Substitutions in a minibinder against a thioesterase domain-containing protein

Target sequence: MTTPSPAAPDTTATTPPEEAAAKRPLELAEGDRILADRFAPWVQALGLSVVETGPRHAVLRLPWSDQLARDGGGLSGQAMMAAADTATVIAVSSALGGFGPMTTVQQSITFQRAARDTDLLVTARLTKLGRRIAFADITLTAPDAPDDPVAHATTVYAFPG

Starting binder, 81 residues: SNMVEVEVERDGRRYSLVMFKNGDELLFELEPEDDGDDDDDDLSHEELDRIQREILEEMMDAFGADDYEELFEEALRRAAQ

Co-folded model of the target and the binder:
């Protein structure tokens, strides 16, 4: 496991103990760079941005776009599935202190309400983060109805050995 | 079901082994269960990989499995009791 960026020893500053300070979550800009650099162009076309990161979670914003609407006007399930998967990558990267190789193994998603003309917040929370396997729960919510999810997903990710 | 978790004791330590089936692939996650213990014996990733291989071989012998898929199926049967 690569360690986070090393604290540079220098003669003019002190650093906290590296591992005792714990790995810090990604900064939002780091998450946005991962979204911009590490995903296929069609995933980038979702327009996702990172709005929160923590030691075991991330929140992304999925902006409304007519391009993501299905026939009949609501947000497509494909967009929501892709957003849930992508949010898991950011949550894992935040917990590990950086992006690394990982592969979706499984996603299950339930669509509970139609969404139209609204951004969604995509909250991924890690329920287990092991050496080889990570598990996450994801909710997709409209900002004005945080207690009534539009969709709920679970994901399983694998790390190479 | 595509997942089973088994507790294994070996050399006085307890481990949790998750076996996760994804189509024809099996994935394994081995974790020692001593959280918050102040013991200095933190296991490296290389040591955990070795212990995992050894545990899997021992389990195949104990369960009478000839490969990992049979091992997984037998572990599921025992968990369903």

The site comprises target strand residues, including V105, Q106, K128, I133, F135 and V156, and a loop carrying G130, R131 and R132. It offers both hydrophobic surface and positive charge. The starting binder meets the hydrophobic part with strand residues M3, F20, N22 and L27. Its third strand lies against the loop, and its second helix presents H45, L48 and D49 to the arginine side chains. All structures and binding effects here are model predictions, and experiments might show otherwise.

Each mutant is a variant of the current lead, which is initially the starting binder.

For N22Q/D49R, predicted binding is far worse than for the current lead, and no reliable pose emerges. Binder N22 rests against target V105, while D49 forms salt bridges with target R131 and R132. An arginine at 49 would turn that attraction into repulsion, a plausible cause, although N22Q may contribute.

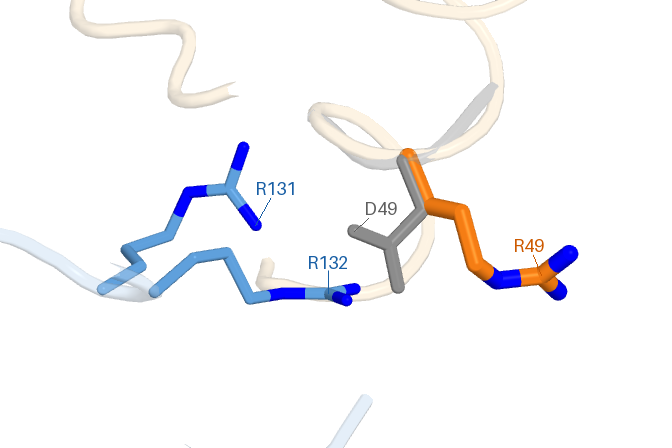
D49R overlaid on the earlier pose near target R131 and R132, with the old side chain gray, the new one orange and target residues blue. The close-ups each come from a single predicted structure, whose polar contacts are dashed; the text goes by what most predictions agree on, which may be fewer bonds.

Against the current lead, L27F/E31R/L48Q ranks far lower for predicted binding and cannot be placed with confidence. The substitutions enlarge a side chain that touches target V105 and I133, reverse the charge paired with target K128, and put a polar group where leucine lies along target R131. Any of these could be responsible.

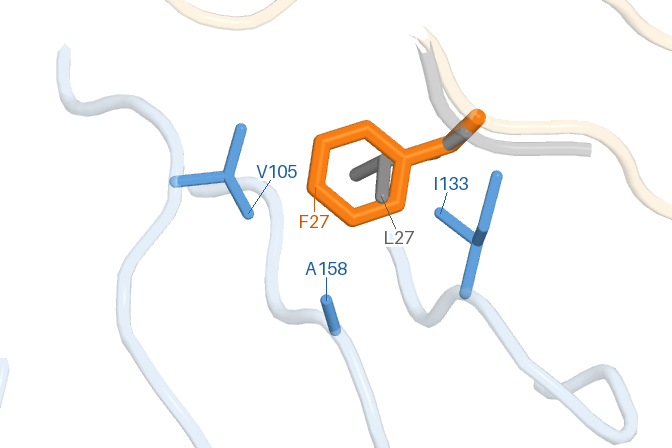
L27F overlaid on the earlier pose, with target V105, I133 and A158.

V18M/N22Q/E29W/L48Y is expected to make the binder bind worse, again leaving the pose uncertain. Binder E29 nestles against target residues 130 to 133 and hydrogen-bonds to the backbone of R131, R132 and I133. Tryptophan cannot accept those bonds as a carboxylate does, which may matter more than changing V18, a residue that only grazes target K128.

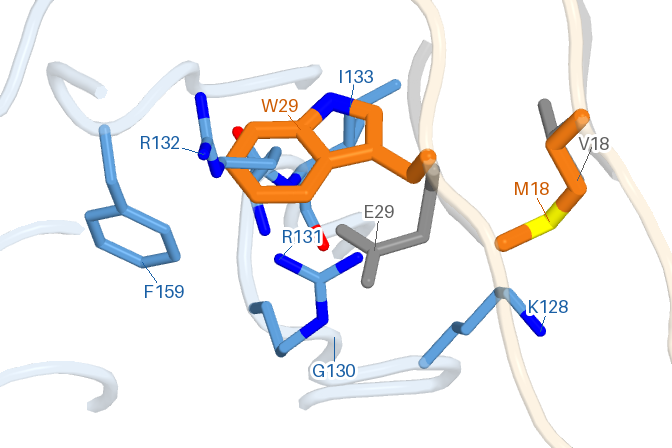
E29W and V18M overlaid on the earlier pose, with target K128 and G130 to I133.

The computed verdict on F20S is a large loss, with no dependable pose. Binder F20 covers target V105 and V156, and serine is too small and polar to do the same. Because this substitution stands alone, it suggests that position 20 needs substantial hydrophobic contact.

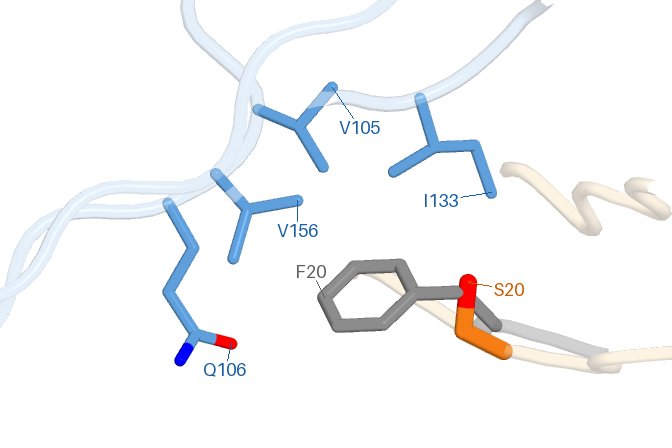
F20S overlaid on the earlier pose, with target V105, Q106, I133 and V156.

With Q52E, modelled engagement of the target strengthens. Glutamine only brushes target R131, whereas the similarly sized glutamate forms salt bridges with R131 and R132. The pose also shifts: binder E5 pairs with target K128, V18 meets target F135, and the F28 backbone hydrogen-bonds to target R132. The added charge probably drives the gain, helped by these new contacts. This mutant becomes the current lead.

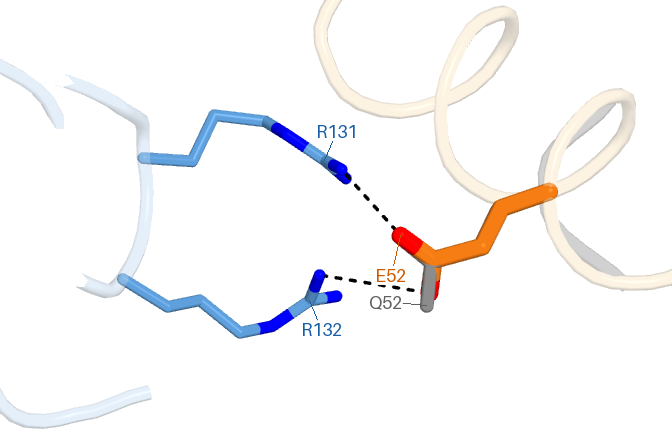
Q52E near target R131 and R132, with the old binder overlaid on the new pose.

For E31V/S44T/E73R, predicted binding is better than for the current lead. Binder position 31 exchanges its salt bridge with target K128 for nonpolar contact with the same lysine, which already has a charged partner in binder E5. Positions 44 and 73 have no persistent target contact before or after. The contacts do not clearly explain the gain, and all three substitutions are carried forward.

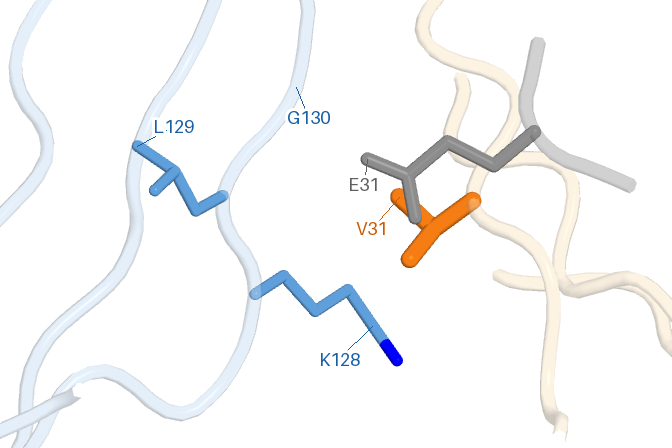
E31V beside target K128, L129 and G130.

E5T/E29F/E52M ranks far below the current lead in predicted binding and yields no trustworthy pose. It removes the binder carboxylates that pair with target K128, R131 and R132, including the one at 29 that also binds the loop backbone. The combined loss of these polar interactions is the likely cause.

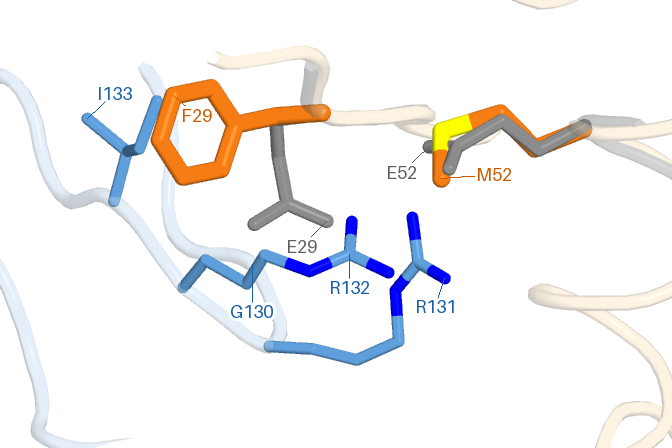
E29F and E52M overlaid on the earlier pose, with target G130 to I133.

F20Y/L30K/H45E/E52Y is expected to make the binder bind far worse, and its placement is unresolved. Tyrosine at 52 gives up the salt bridges to the target arginines, and lysine at 30 brings positive charge near target R131. Position 20 gains a hydroxyl in a largely hydrophobic patch, while 45 gains an acid beside R131. Their separate effects are unknown.

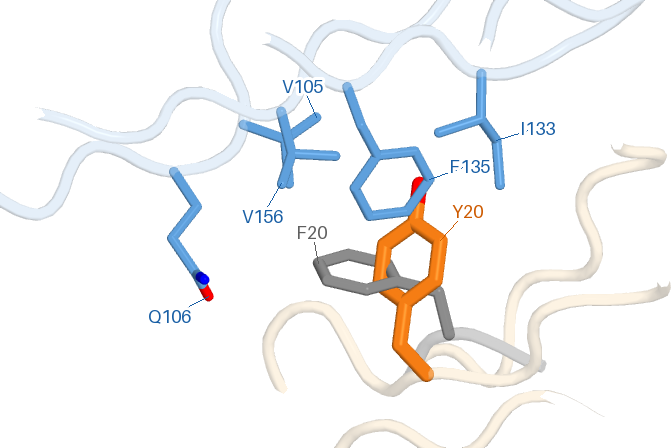
F20Y overlaid on the earlier pose, with target V105, Q106, I133, F135 and V156.

The computed verdict on F28W/L30I/E33I is a loss. Binder position 28 keeps its backbone hydrogen bond to target R132, position 30 still only skims target R131, and position 33 remains without a lasting contact. These unchanged contacts leave the decline unexplained.

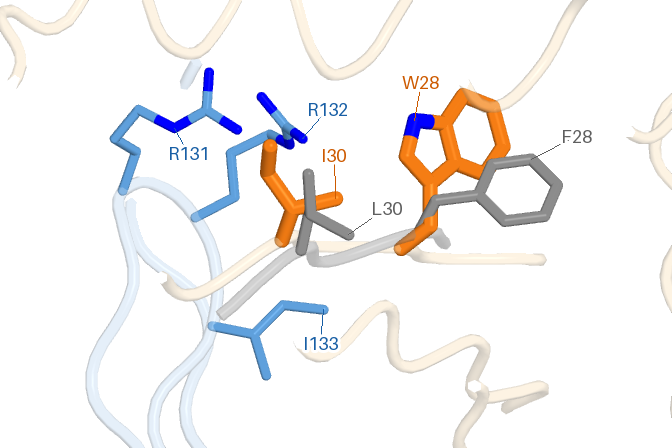
F28W and L30I near target R131, R132 and I133.

With F20L/E29D, modelled engagement intensifies. Binder L20 remains hydrophobic and touches target V105 and I133, giving up the phenylalanine's contacts with Q106, F135 and V156. The shorter D29 retains the backbone hydrogen bonds and the salt bridge to target R131, and adds contact with R132.

Nearby, binder V18 moves from target K128 to I133, which binder L27 leaves. Binder V31 reaches target G130, and the L30 backbone bonds to target R131. The smaller side chains may let the strands sit more snugly, though neither is tested alone here. Both enter the current lead.

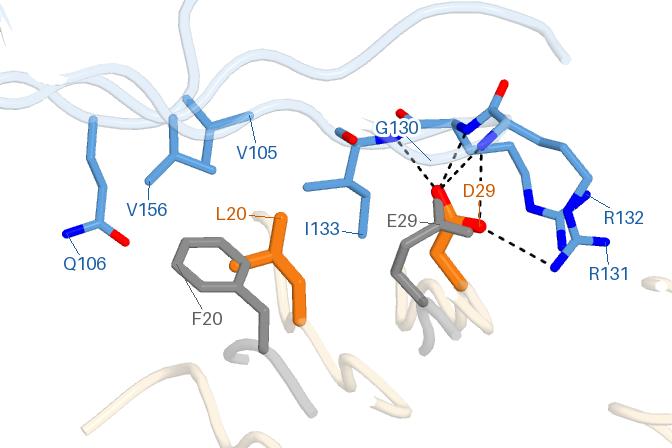
E29D and F20L, with target V105, Q106, G130 to I133 and V156.

For F28Y/L48V/D49Q/E52D, predicted binding is far worse than for the current lead. Binder V48 still touches target R131, but Q49 and D52 form no salt bridges, and position 28 loses its backbone hydrogen bond. Binder D29 also loses its salt bridge to R131. Aspartate at 52 keeps the charge but may be too short to reach the arginines.

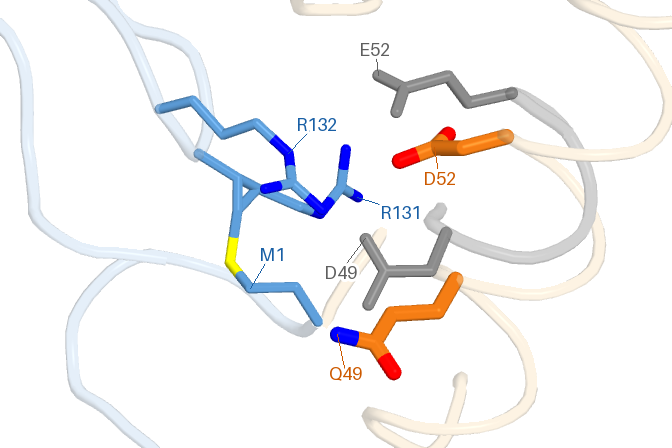
D49Q and E52D near target R131 and R132, with the old binder overlaid on the new pose.

Compared with the current lead, L48W/D49Q ranks far lower for predicted binding. Tryptophan maintains contact with target R131, but Q49 has no stable partner. The salt bridge from binder D29 to target R131 and the hydrogen bond from binder S16 to target K128 also disappear. Neutralizing position 49 is a likely cause, although the bulk at 48 may share the blame.

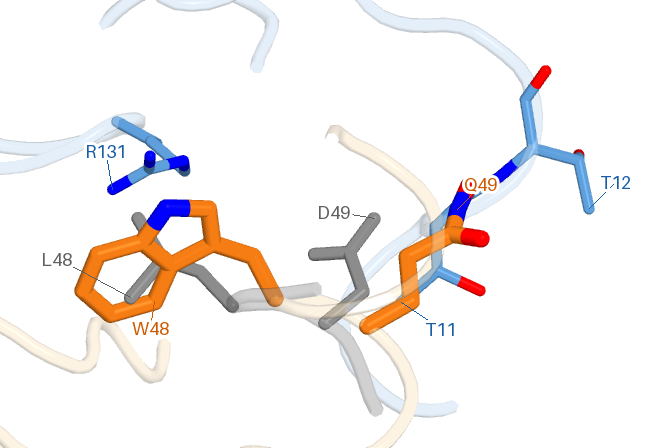
D49Q and L48W near target R131, with the old binder overlaid on the new pose.

F28E/L30Y/D49W is expected to make the binder bind far worse, with no credible pose. Binder positions 28 and 30 bond to the target loop through their backbones, so the effect of their side chains is hard to judge. Tryptophan at 49 removes the charge paired with target R131 and R132, consistent with the earlier losses involving this position.

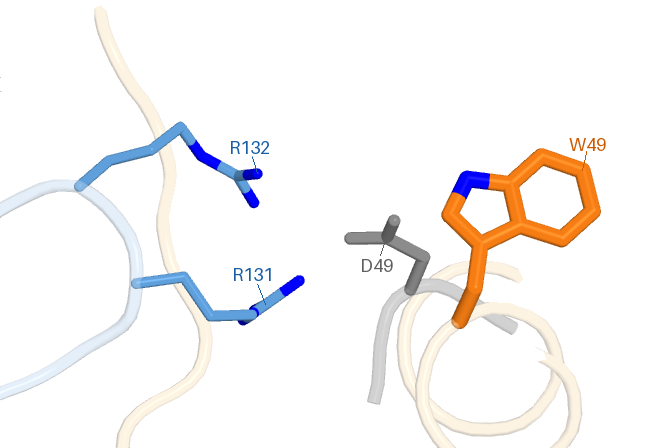
D49W overlaid on the earlier pose, with target R131 and R132.

The computed verdict on S16D/H45Y is roughly neutral. Binder D16 replaces a hydrogen bond to target K128 with a salt bridge and closer contact, and Y45 lies against target R131 as histidine does. Meanwhile, binder L30 loses its backbone bond to target R131 and V31 leaves target G130, possibly offsetting any benefit. The current lead is retained.

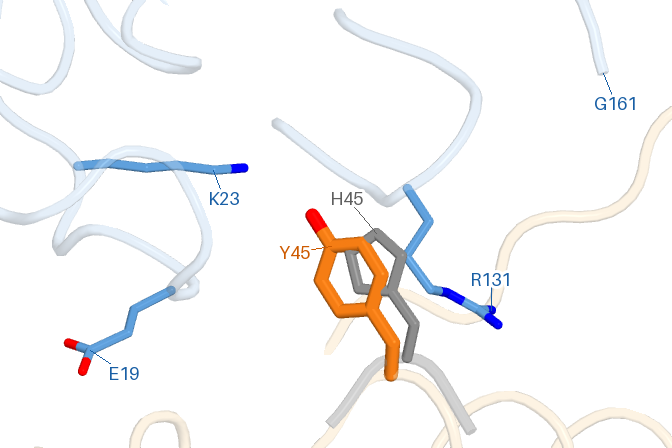
H45Y with target E19, K23, R131 and G161.

With M3W/F28Q/D29H, modelled engagement falls sharply and the pose becomes uncertain. Tryptophan adds bulk where binder M3 touches target F135, and glutamine replaces the ring at 28. Histidine at 29 removes the carboxylate that holds the target loop backbone and R131, which is the most evident chemical loss.

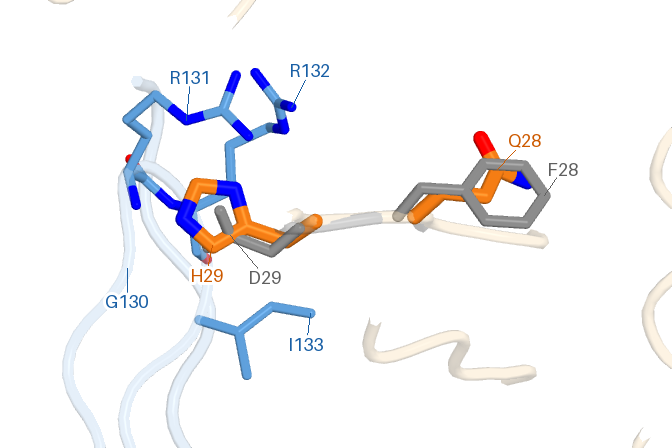
D29H and F28Q overlaid on the earlier pose, with target G130 to I133.

For M3I/N22L/D38E/H45Y, predicted binding is better than for the current lead. Binder position 3 moves from target F135 to V156, and L22 only lightly touches target T103, V105 and A158. Binder Y45 stays against target R131, E38 makes no sustained contact, and the L30 backbone bond is lost. Aliphatic side chains at 3 and 22 may suit this largely nonpolar surface, but no substitution can be credited individually. All four are carried forward.

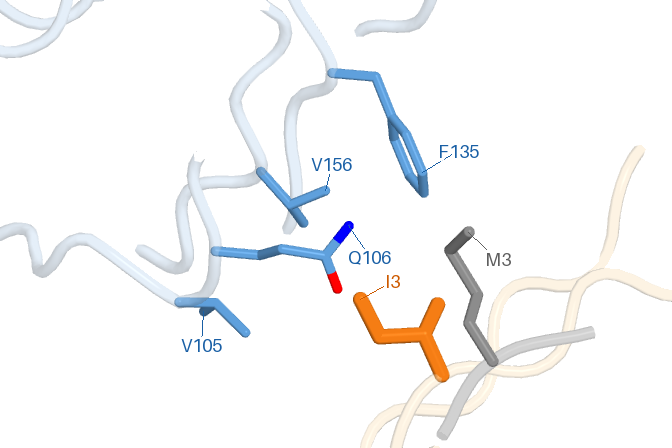
M3I with target V105, Q106, F135 and V156.

Against the current lead, D29E ranks far lower for predicted binding. Glutamate keeps the backbone hydrogen bonds and the salt bridge to target R131 but no longer rests against R132. Binder S16 also loses target K128, and V31 loses target G130. The extra methylene may displace the neighboring strands. Earlier leads tolerate glutamate, so the size of this penalty may depend on the surrounding residues.

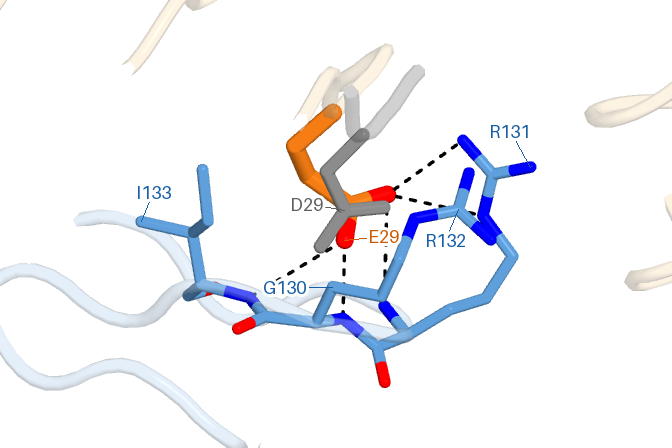
D29E with target G130, R131, R132 and I133.

The best design overall carries M3I/F20L/N22L/E29D/E31V/D38E/S44T/H45Y/Q52E/E73R. It is predicted to bind far better than the starting binder, with a confidently modelled interface.

Final sequence: SNIVEVEVERDGRRYSLVMLKLGDELLFDLVPEDDGDEDDDDLTYEELDRIEREILEEMMDAFGADDYEELFREALRRAAQ

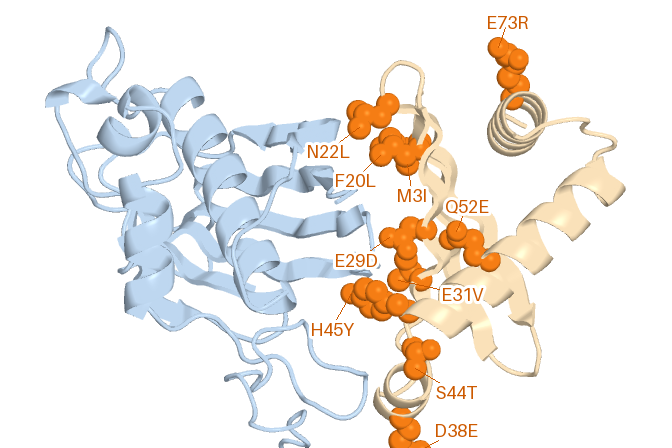
The final complex, with the target pale blue, the binder pale orange and side chains that differ from the start as orange spheres.

For this target, the predictions favor acidic side chains of suitable length around the arginine loop. Binder position 29 does best as aspartate, bonding to the backbone of target R131 to I133 and pairing with R131. Binder D49 and E52 engage both target arginines from the helix, while L48 and either histidine or tyrosine at 45 lie along R131.

On the target strands, the predictions favor hydrophobic cover of V105, I133, F135 and V156, supplied by binder I3, V18 and especially L20. Target K128 is met by binder E5, S16 and V31, and an additional acid at 16 shows no net benefit in the one mutant that carries it.

The clearest substitutions to avoid are serine at 20 and, in the final context, glutamate at 29, each a large predicted loss on its own. Mutants that remove the acid at 29, 49 or 52, or replace F28 or L48, also all rank lower, although each carries other substitutions as well.